# Mutational analysis of a minibinder against a bacterial YdhG-like domain-containing protein

Target sequence: MSLSDQIEQYLASVPEPKQTDLRALYALVSELLPGGQRWFFDGLDASGKVVSNPNIGFGAYQKAYADGTVKPFYQIGISANATGLSVYVMGIDDRRYLPGKYSGTIGKANVTGYCVKFRALKDVHIDVLTNLLRDGLAHSSRCS

Starting binder sequence: QNVSLEEVLRGLEEFLKRKGVSEKEARRIISTFKKLMKFFMEQGLDYEDEEDALTFNIIIKAEFSPKHSKLLLEFLDEFYSQ

Predicted structure:
Amino acid sequence: MSLSDQIEQYLASVPEPKQTDLRALYALVSELLPGGQRWFFDGLDASGKVVSNPNIGFGAYQKAYADGTVKPFYQIGISANATGLSVYVMGIDDRRYLPGKYSGTIGKANVTGYCVKFRALKDVHIDVLTNLLRDGLAHSSRCS
Amino acid sequence: QNVSLEEVLRGLEEFLKRKGVSEKEARRIISTFKKLMKFFMEQGLDYEDEEDALTFNIIIKAEFSPKHSKLLLEFLDEFYSQ
């Protein structure tokens, strides 16, 4: 099954109204990274145990690890969860950066150092979310 | 929440020793994990909450090599299943 088939299968599996919002997030991030790499994680380990929600990734940056290895990982991730939607913004070392800059203006969302969680897209100011995504992409594009 | 950062870190140290991870490598793993878990707890998140745990596990996969991610996810499952 191709990557695009896996992504579409996941999107279609999400119940409404979250599916509509997740597809809108997919389109938004796709516009910000039109030629960017896509990723899909089903959220299972090798034994089939759930370890995360399924998630779609966009772009790639090189992540250096403590054991000296370097591997690519996605710059932006999106996921549905039990209560709403998650947007993952990877590659920003300062965990206070996103909440400090965006929590006051993004709307009804929980902003951590790497994740924006909200119940529905209507609860966030989409212009602020778009700026957050551009900002995160700029950070991770420089930190490779 | 009754589990402190210190208790989690002590548990991780013991787990890595059982898995045969050298003291030097374990210190590197623990140092990075401490920063992530400390900030996680400071944000009011709780690994006993399923959604918080699933979200934290994504950051573990992002911040650690595949080998270390597997160890840490195994540790978290063992430690928090008590």

All structures and binding effects described here are computed, not measured, and may be mistaken.

## Candidate 1: F64D

Once F64D is introduced, predicted binding is weaker than for the baseline, the best design so far, which is kept. Both side chains sit in a binder loop and only graze target Y65 and K71. Elsewhere, binder E51 gains hydrogen bonds to target T83, while binder I59 loses target M90. Direct contacts at position 64 do not explain the decline.

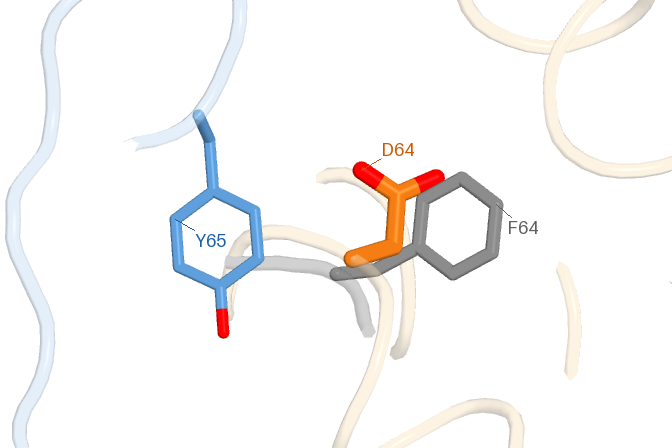
Binder mutation F64D beside target Y65, with the old side chain in gray, the new one in orange and target residues in blue. The close-ups each come from a single predicted structure, whose polar contacts are dashed; the text goes by what most predictions agree on, which may be fewer bonds.

## Candidate 2: E51V

Relative to the baseline, E51V is predicted to bind far worse. In binder helix 3, E51 lies against target N81 and A82 and hydrogen-bonds to target N53 and the A82 backbone. A valine side chain cannot form such bonds, and the variant has no reliably modelled binding mode.

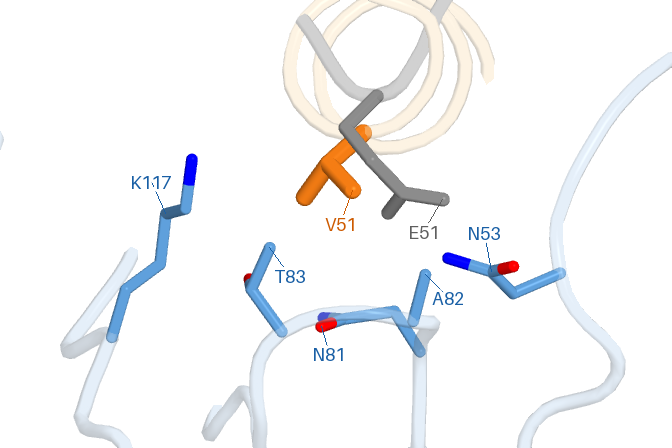
E51V with target N53, N81, A82, T83 and K117.

## Candidate 3: E51I

E51I is of interest because it is predicted to impair binding. Isoleucine still rests against target N81 and A82 but gives up the hydrogen bonds. Its extra bulk may explain why it fares less badly than valine, although neither replaces the polar contacts of glutamate, which stays.

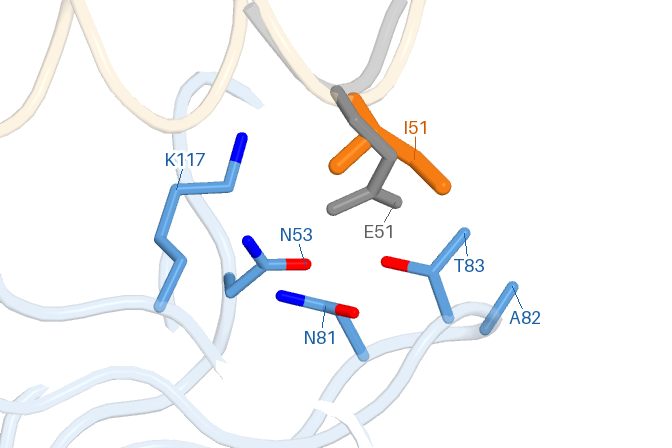
E51I with target N53, N81, A82, T83 and K117.

## Candidate 4: E63I

If tested, E63I should come out behind the baseline. In binder helix 3, E63 forms salt bridges with target K63 and R95. Isoleucine instead leans on target Y114 and makes a backbone hydrogen bond to target Y65, which apparently does not compensate for the lost charge pairing.

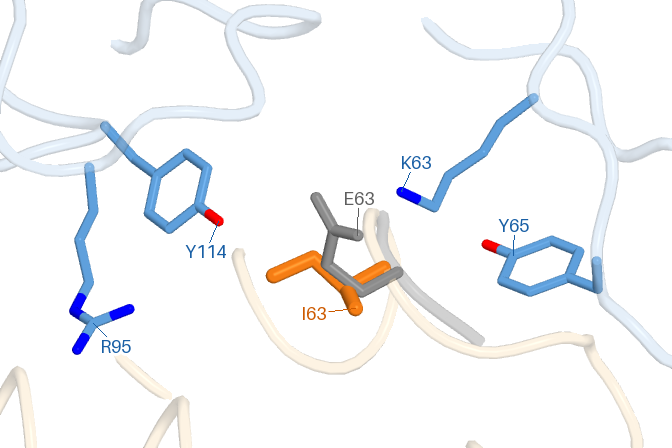
E63I with target K63, Y65, R95 and Y114.

## Candidate 5: F39W

Between F39W and the baseline, predicted binding is about tied. In binder helix 2, F39 contacts target R95 and G113; tryptophan keeps R95 and exchanges G113 for T112 and Y114. The site seems to accept a larger aromatic ring without rewarding it, and F39 is retained.

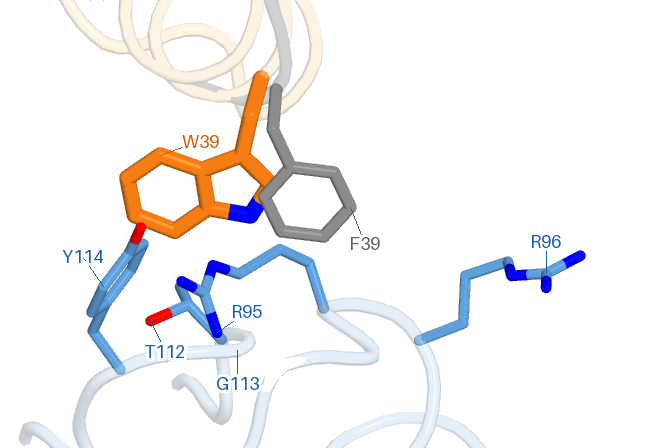
F39W with target R95, R96, T112, G113 and Y114.

## Candidate 6: T55I

With T55I introduced, the binder is predicted to be neither tighter nor weaker. This helix 3 position trades contact with target Y114 for contact with target K117. Added hydrophobic surface appears to offer little beside a charged lysine, and the mutation is not adopted.

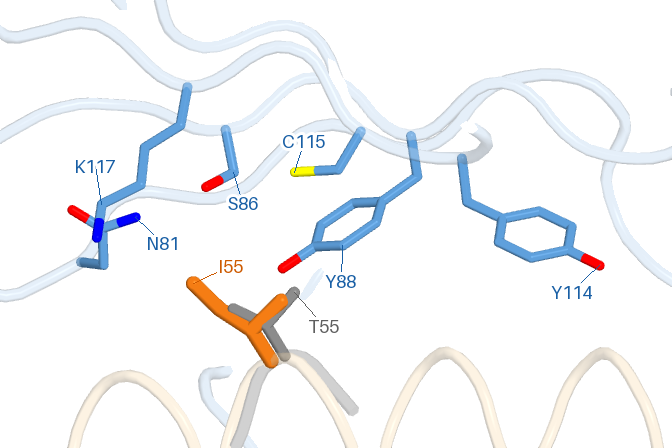
T55I with target N81, S86, Y88, Y114, C115 and K117.

## Candidate 7: R28D

Against the baseline, R28D is computed to bind better and is carried forward. In binder helix 2, R28 rests on target A66, whereas aspartate hardly reaches it. No new contact explains the gain, though the charge reversal may suit a target surface bearing several basic residues.

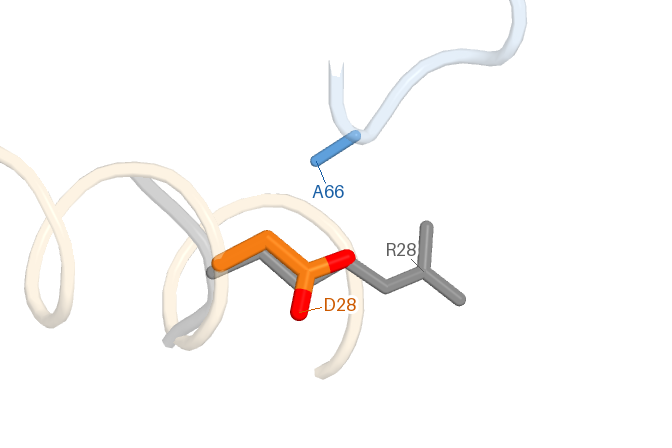
R28D with target A66.

## Candidate 8: I58L

I58L merits a look because it lowers predicted binding. In binder helix 3, I58 fits against target S52 and Y88; leucine keeps Y88 but meets N55 in place of S52. Since these side chains differ in branching and not in size, shape probably matters here, and I58 remains.

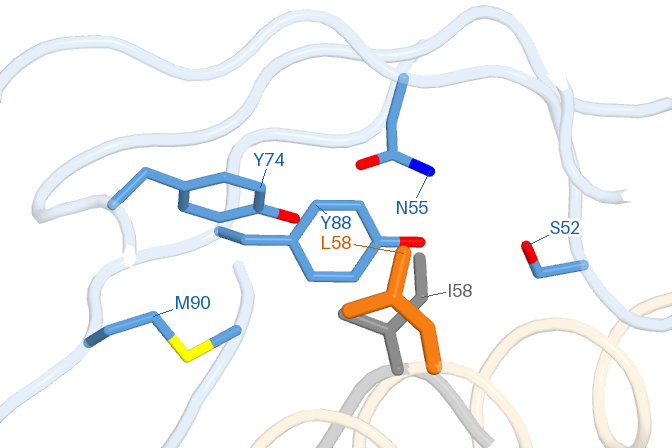
I58L with target S52, N55, Y74, Y88 and M90.

## Candidate 9: I58K

In a test, I58K would be expected to fall far behind the baseline. No dependable complex is obtained. Lysine would bring a charge to the spot where isoleucine meets target S52 and Y88, so the site likely requires nonpolar character as well as the appropriate shape.

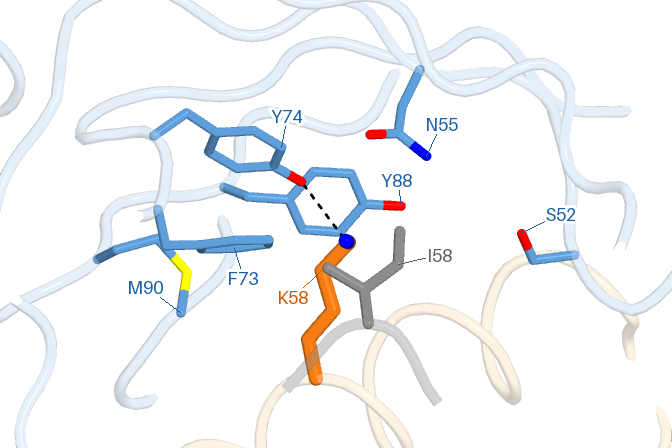
I58K with target S52, N55, F73, Y74, Y88 and M90.

## Candidate 10: E63V

Comparing E63V with the baseline gives a large predicted advantage to the baseline. Like isoleucine, valine contacts target Y114 and forfeits the salt bridges to target K63 and R95. Binder A62 also loses its backbone hydrogen bond to target Y65, which may explain the steeper fall despite a new salt bridge between binder D52 and target K117.

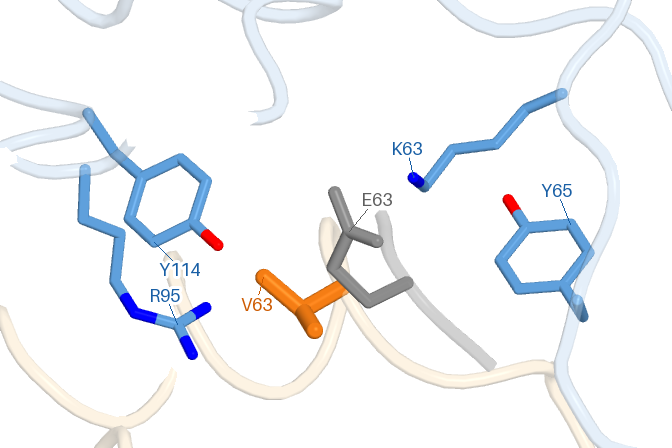
E63V with target K63, Y65, R95 and Y114.

## Candidate 11: T55D

Once T55D is introduced, the binder is predicted to be tighter, and this variant becomes the baseline. Threonine lies against target Y114 and C115. Aspartate forms a salt bridge with target K117, contacts and hydrogen-bonds to target Y88, and makes a backbone hydrogen bond with Y114. Given the neutral result with isoleucine, the benefit probably comes from a carboxylate that complements both the lysine and the tyrosine hydroxyl.

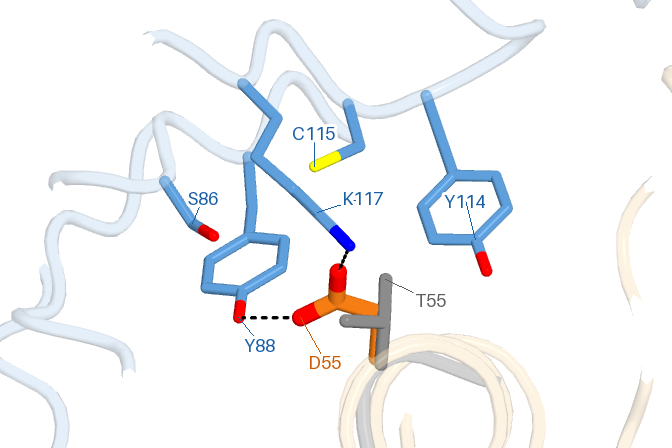
T55D with target S86, Y88, Y114, C115 and K117.

## Candidate 12: F39E

Relative to the baseline, F39E is predicted to bind worse and is discarded. In the baseline, the binder's F39 rests against target R95 and R96. Glutamate pairs with neither arginine and contacts target T112 instead, while binder D55 loses its hydrogen bonds to target Y88 and Y114. Together with the tolerance for tryptophan, this suggests a preference for an aromatic surface.

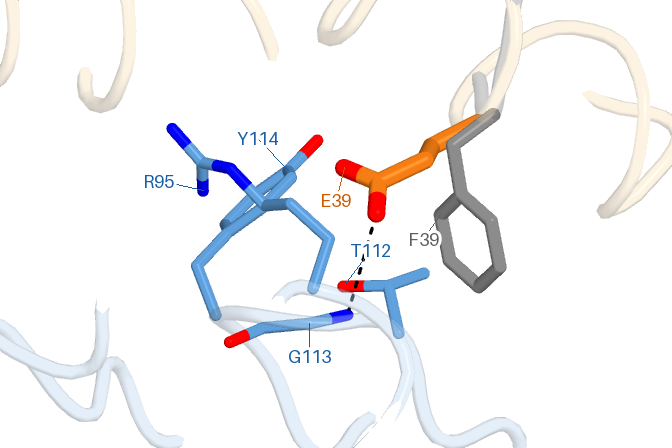
F39E with target R95, T112, G113 and Y114, showing the old binder superimposed on the new pose.

## Candidate 13: D28E

D28E is informative because it leaves predicted binding about the same. Aspartate touches target A66 in the current baseline, and glutamate only brushes it. The similar performance of these acids is consistent with charge mattering more than this contact. D28 is kept.

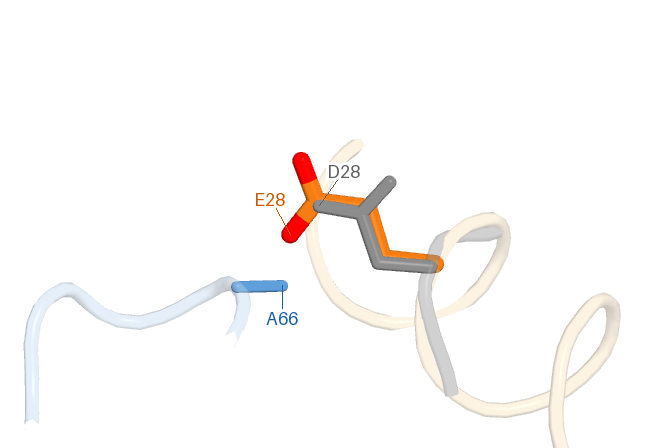
D28E with target A66.

## Candidate 14: F64I

If tested, F64I should finish far behind the baseline. Isoleucine, like phenylalanine, scarcely meets the target, but binder D28, D55 and I59 lose contacts with target A66, Y114 and R95, respectively. Because both a charged and an aliphatic replacement do poorly, the ring may help shape the binder itself.

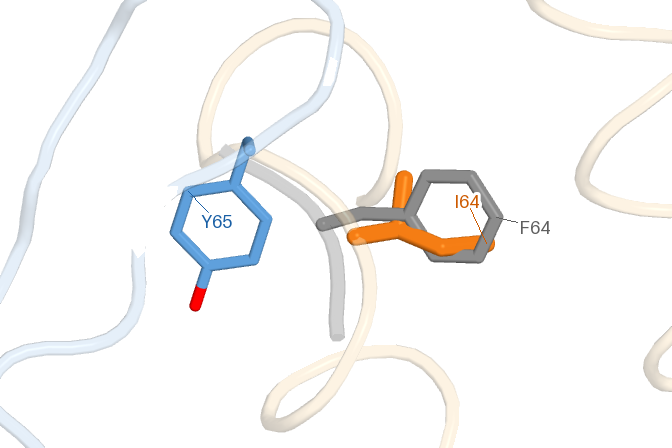
F64I with target Y65.

## Candidate 15: E51K+E63G+F64Y+P66Q

Between E51K+E63G+F64Y+P66Q and the baseline, predicted binding strongly favors the baseline. The variant cannot be placed reliably on the target. It removes the binder glutamates that engage target A82 and K63, alters the loop aromatic, and replaces the helix 4 proline beside target K71. Earlier results make the glutamates plausible causes, but no mutation here is isolated.

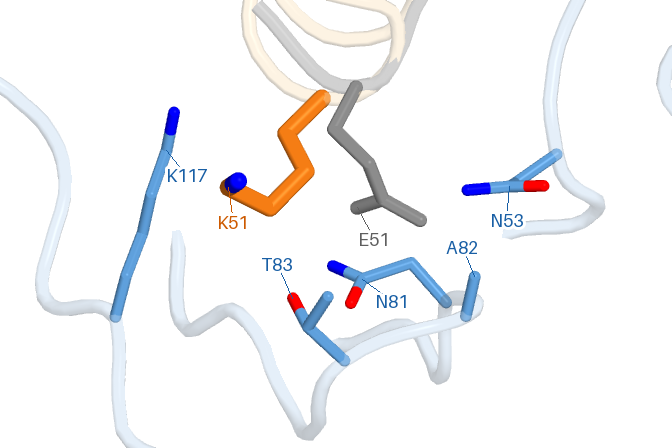
E51K with target N53, N81, A82, T83 and K117.

## Candidate 16: E42Y+E51Q+D55L+A62L

With E42Y+E51Q+D55L+A62L introduced, the binder is predicted to be far weaker, and its pose shifts. Binder position 42, in helix 2, makes no persistent target contact before or after. Binder Q51 and L55 lack the hydrogen bonds of the acids they replace, and the salt bridge from position 55 to target K117 disappears. In helix 3, binder L62 keeps target F73 and M90 and adds Y88 and Y114. The lost polar contacts may outweigh this packing, but individual effects cannot be separated.

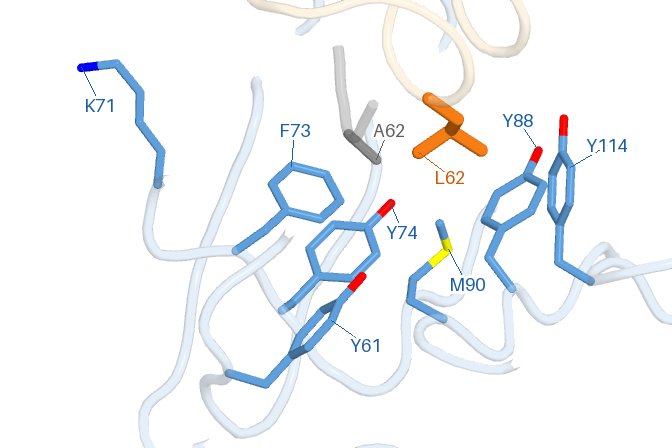
A62L with target Y61, K71, F73, Y74, Y88, M90 and Y114.

## Candidate 17: Q43D+K61M+A62F+S65N

Against the baseline, Q43D+K61M+A62F+S65N is computed to bind better, and all four mutations are carried forward. In binder helix 2, D43 settles against target T112, which glutamine only skims. In helix 3, M61 contacts target V51, while the backbone hydrogen bond from binder K61 to target K71 is lost. Binder F62 retains alanine's contacts with target F73, M90 and the Y65 backbone, and extends to target Y61, K63 and G91. In the binder loop, N65 preserves serine's contact with target Y65 and hydrogen bond to D67, but not its contact with T69.

Binder E51 and D55 also gain hydrogen bonds to target T83 and S86, respectively. Broader nonpolar packing with the acids still in place is a plausible explanation, although no single mutation can be credited.

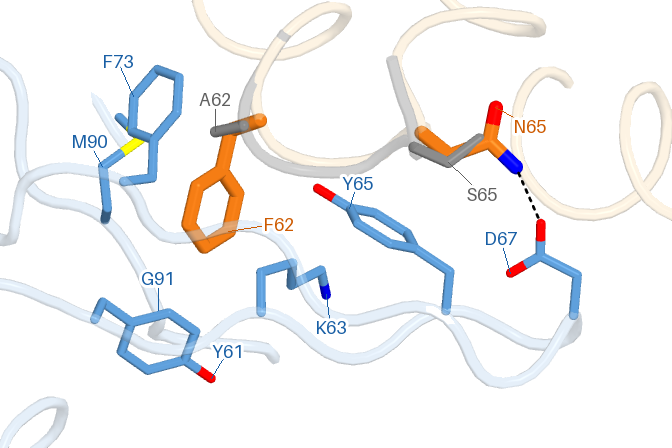
A62F and S65N with target Y61, K63, Y65, D67, F73, M90 and G91.

## Candidate 18: P66M

P66M is worth noting because it hardly moves predicted binding. In binder helix 4, proline rests against target K71, which methionine touches only lightly. This contact seems to contribute little, and P66 is retained.

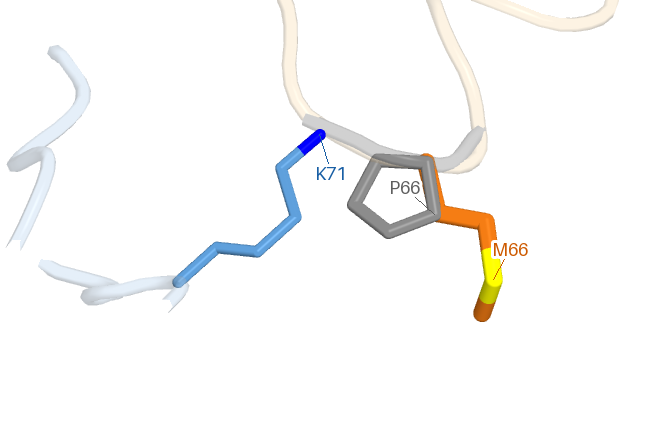
P66M with target K71.

## Final design and target preferences

The best design overall is candidate 17, carrying R28D+Q43D+T55D+K61M+A62F+S65N. It is predicted to bind far better than the starting binder, with a confidently modelled interface.

Final binder sequence: QNVSLEEVLRGLEEFLKRKGVSEKEARDIISTFKKLMKFFMEDGLDYEDEEDALDFNIIIMFEFNPKHSKLLLEFLDEFYSQ

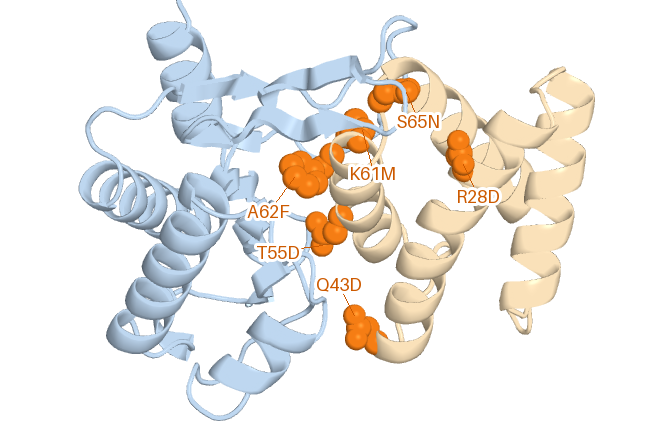
The final complex, with the target in pale blue, the binder in pale orange and side chains that differ from the start as orange spheres.

The predictions favor an interface carried by binder helix 3, with acidic residues around a nonpolar center. In the final model, binder E51 hydrogen-bonds to target A82 and T83, binder D55 hydrogen-bonds to target S86 and Y88, and both join binder D52 in pairing with target K117. Binder E63 pairs with target K63. At the center, isoleucine is preferred at binder position 58, against target S52 and Y88, while binder I59 covers target M90 and Y114. Binder M61, beside target V51, and F62, against target Y61, F73 and M90, are supported only as part of a combination.

Outside this helix, the predictions favor an aromatic residue at binder position 39, near target R95, an acid at 28, and phenylalanine at 64 despite its slight target contact; position 66 tolerates methionine. They argue against aliphatic replacements for binder E51, E63 or F64, lysine or even leucine at position 58, and an acid at position 39 or 64.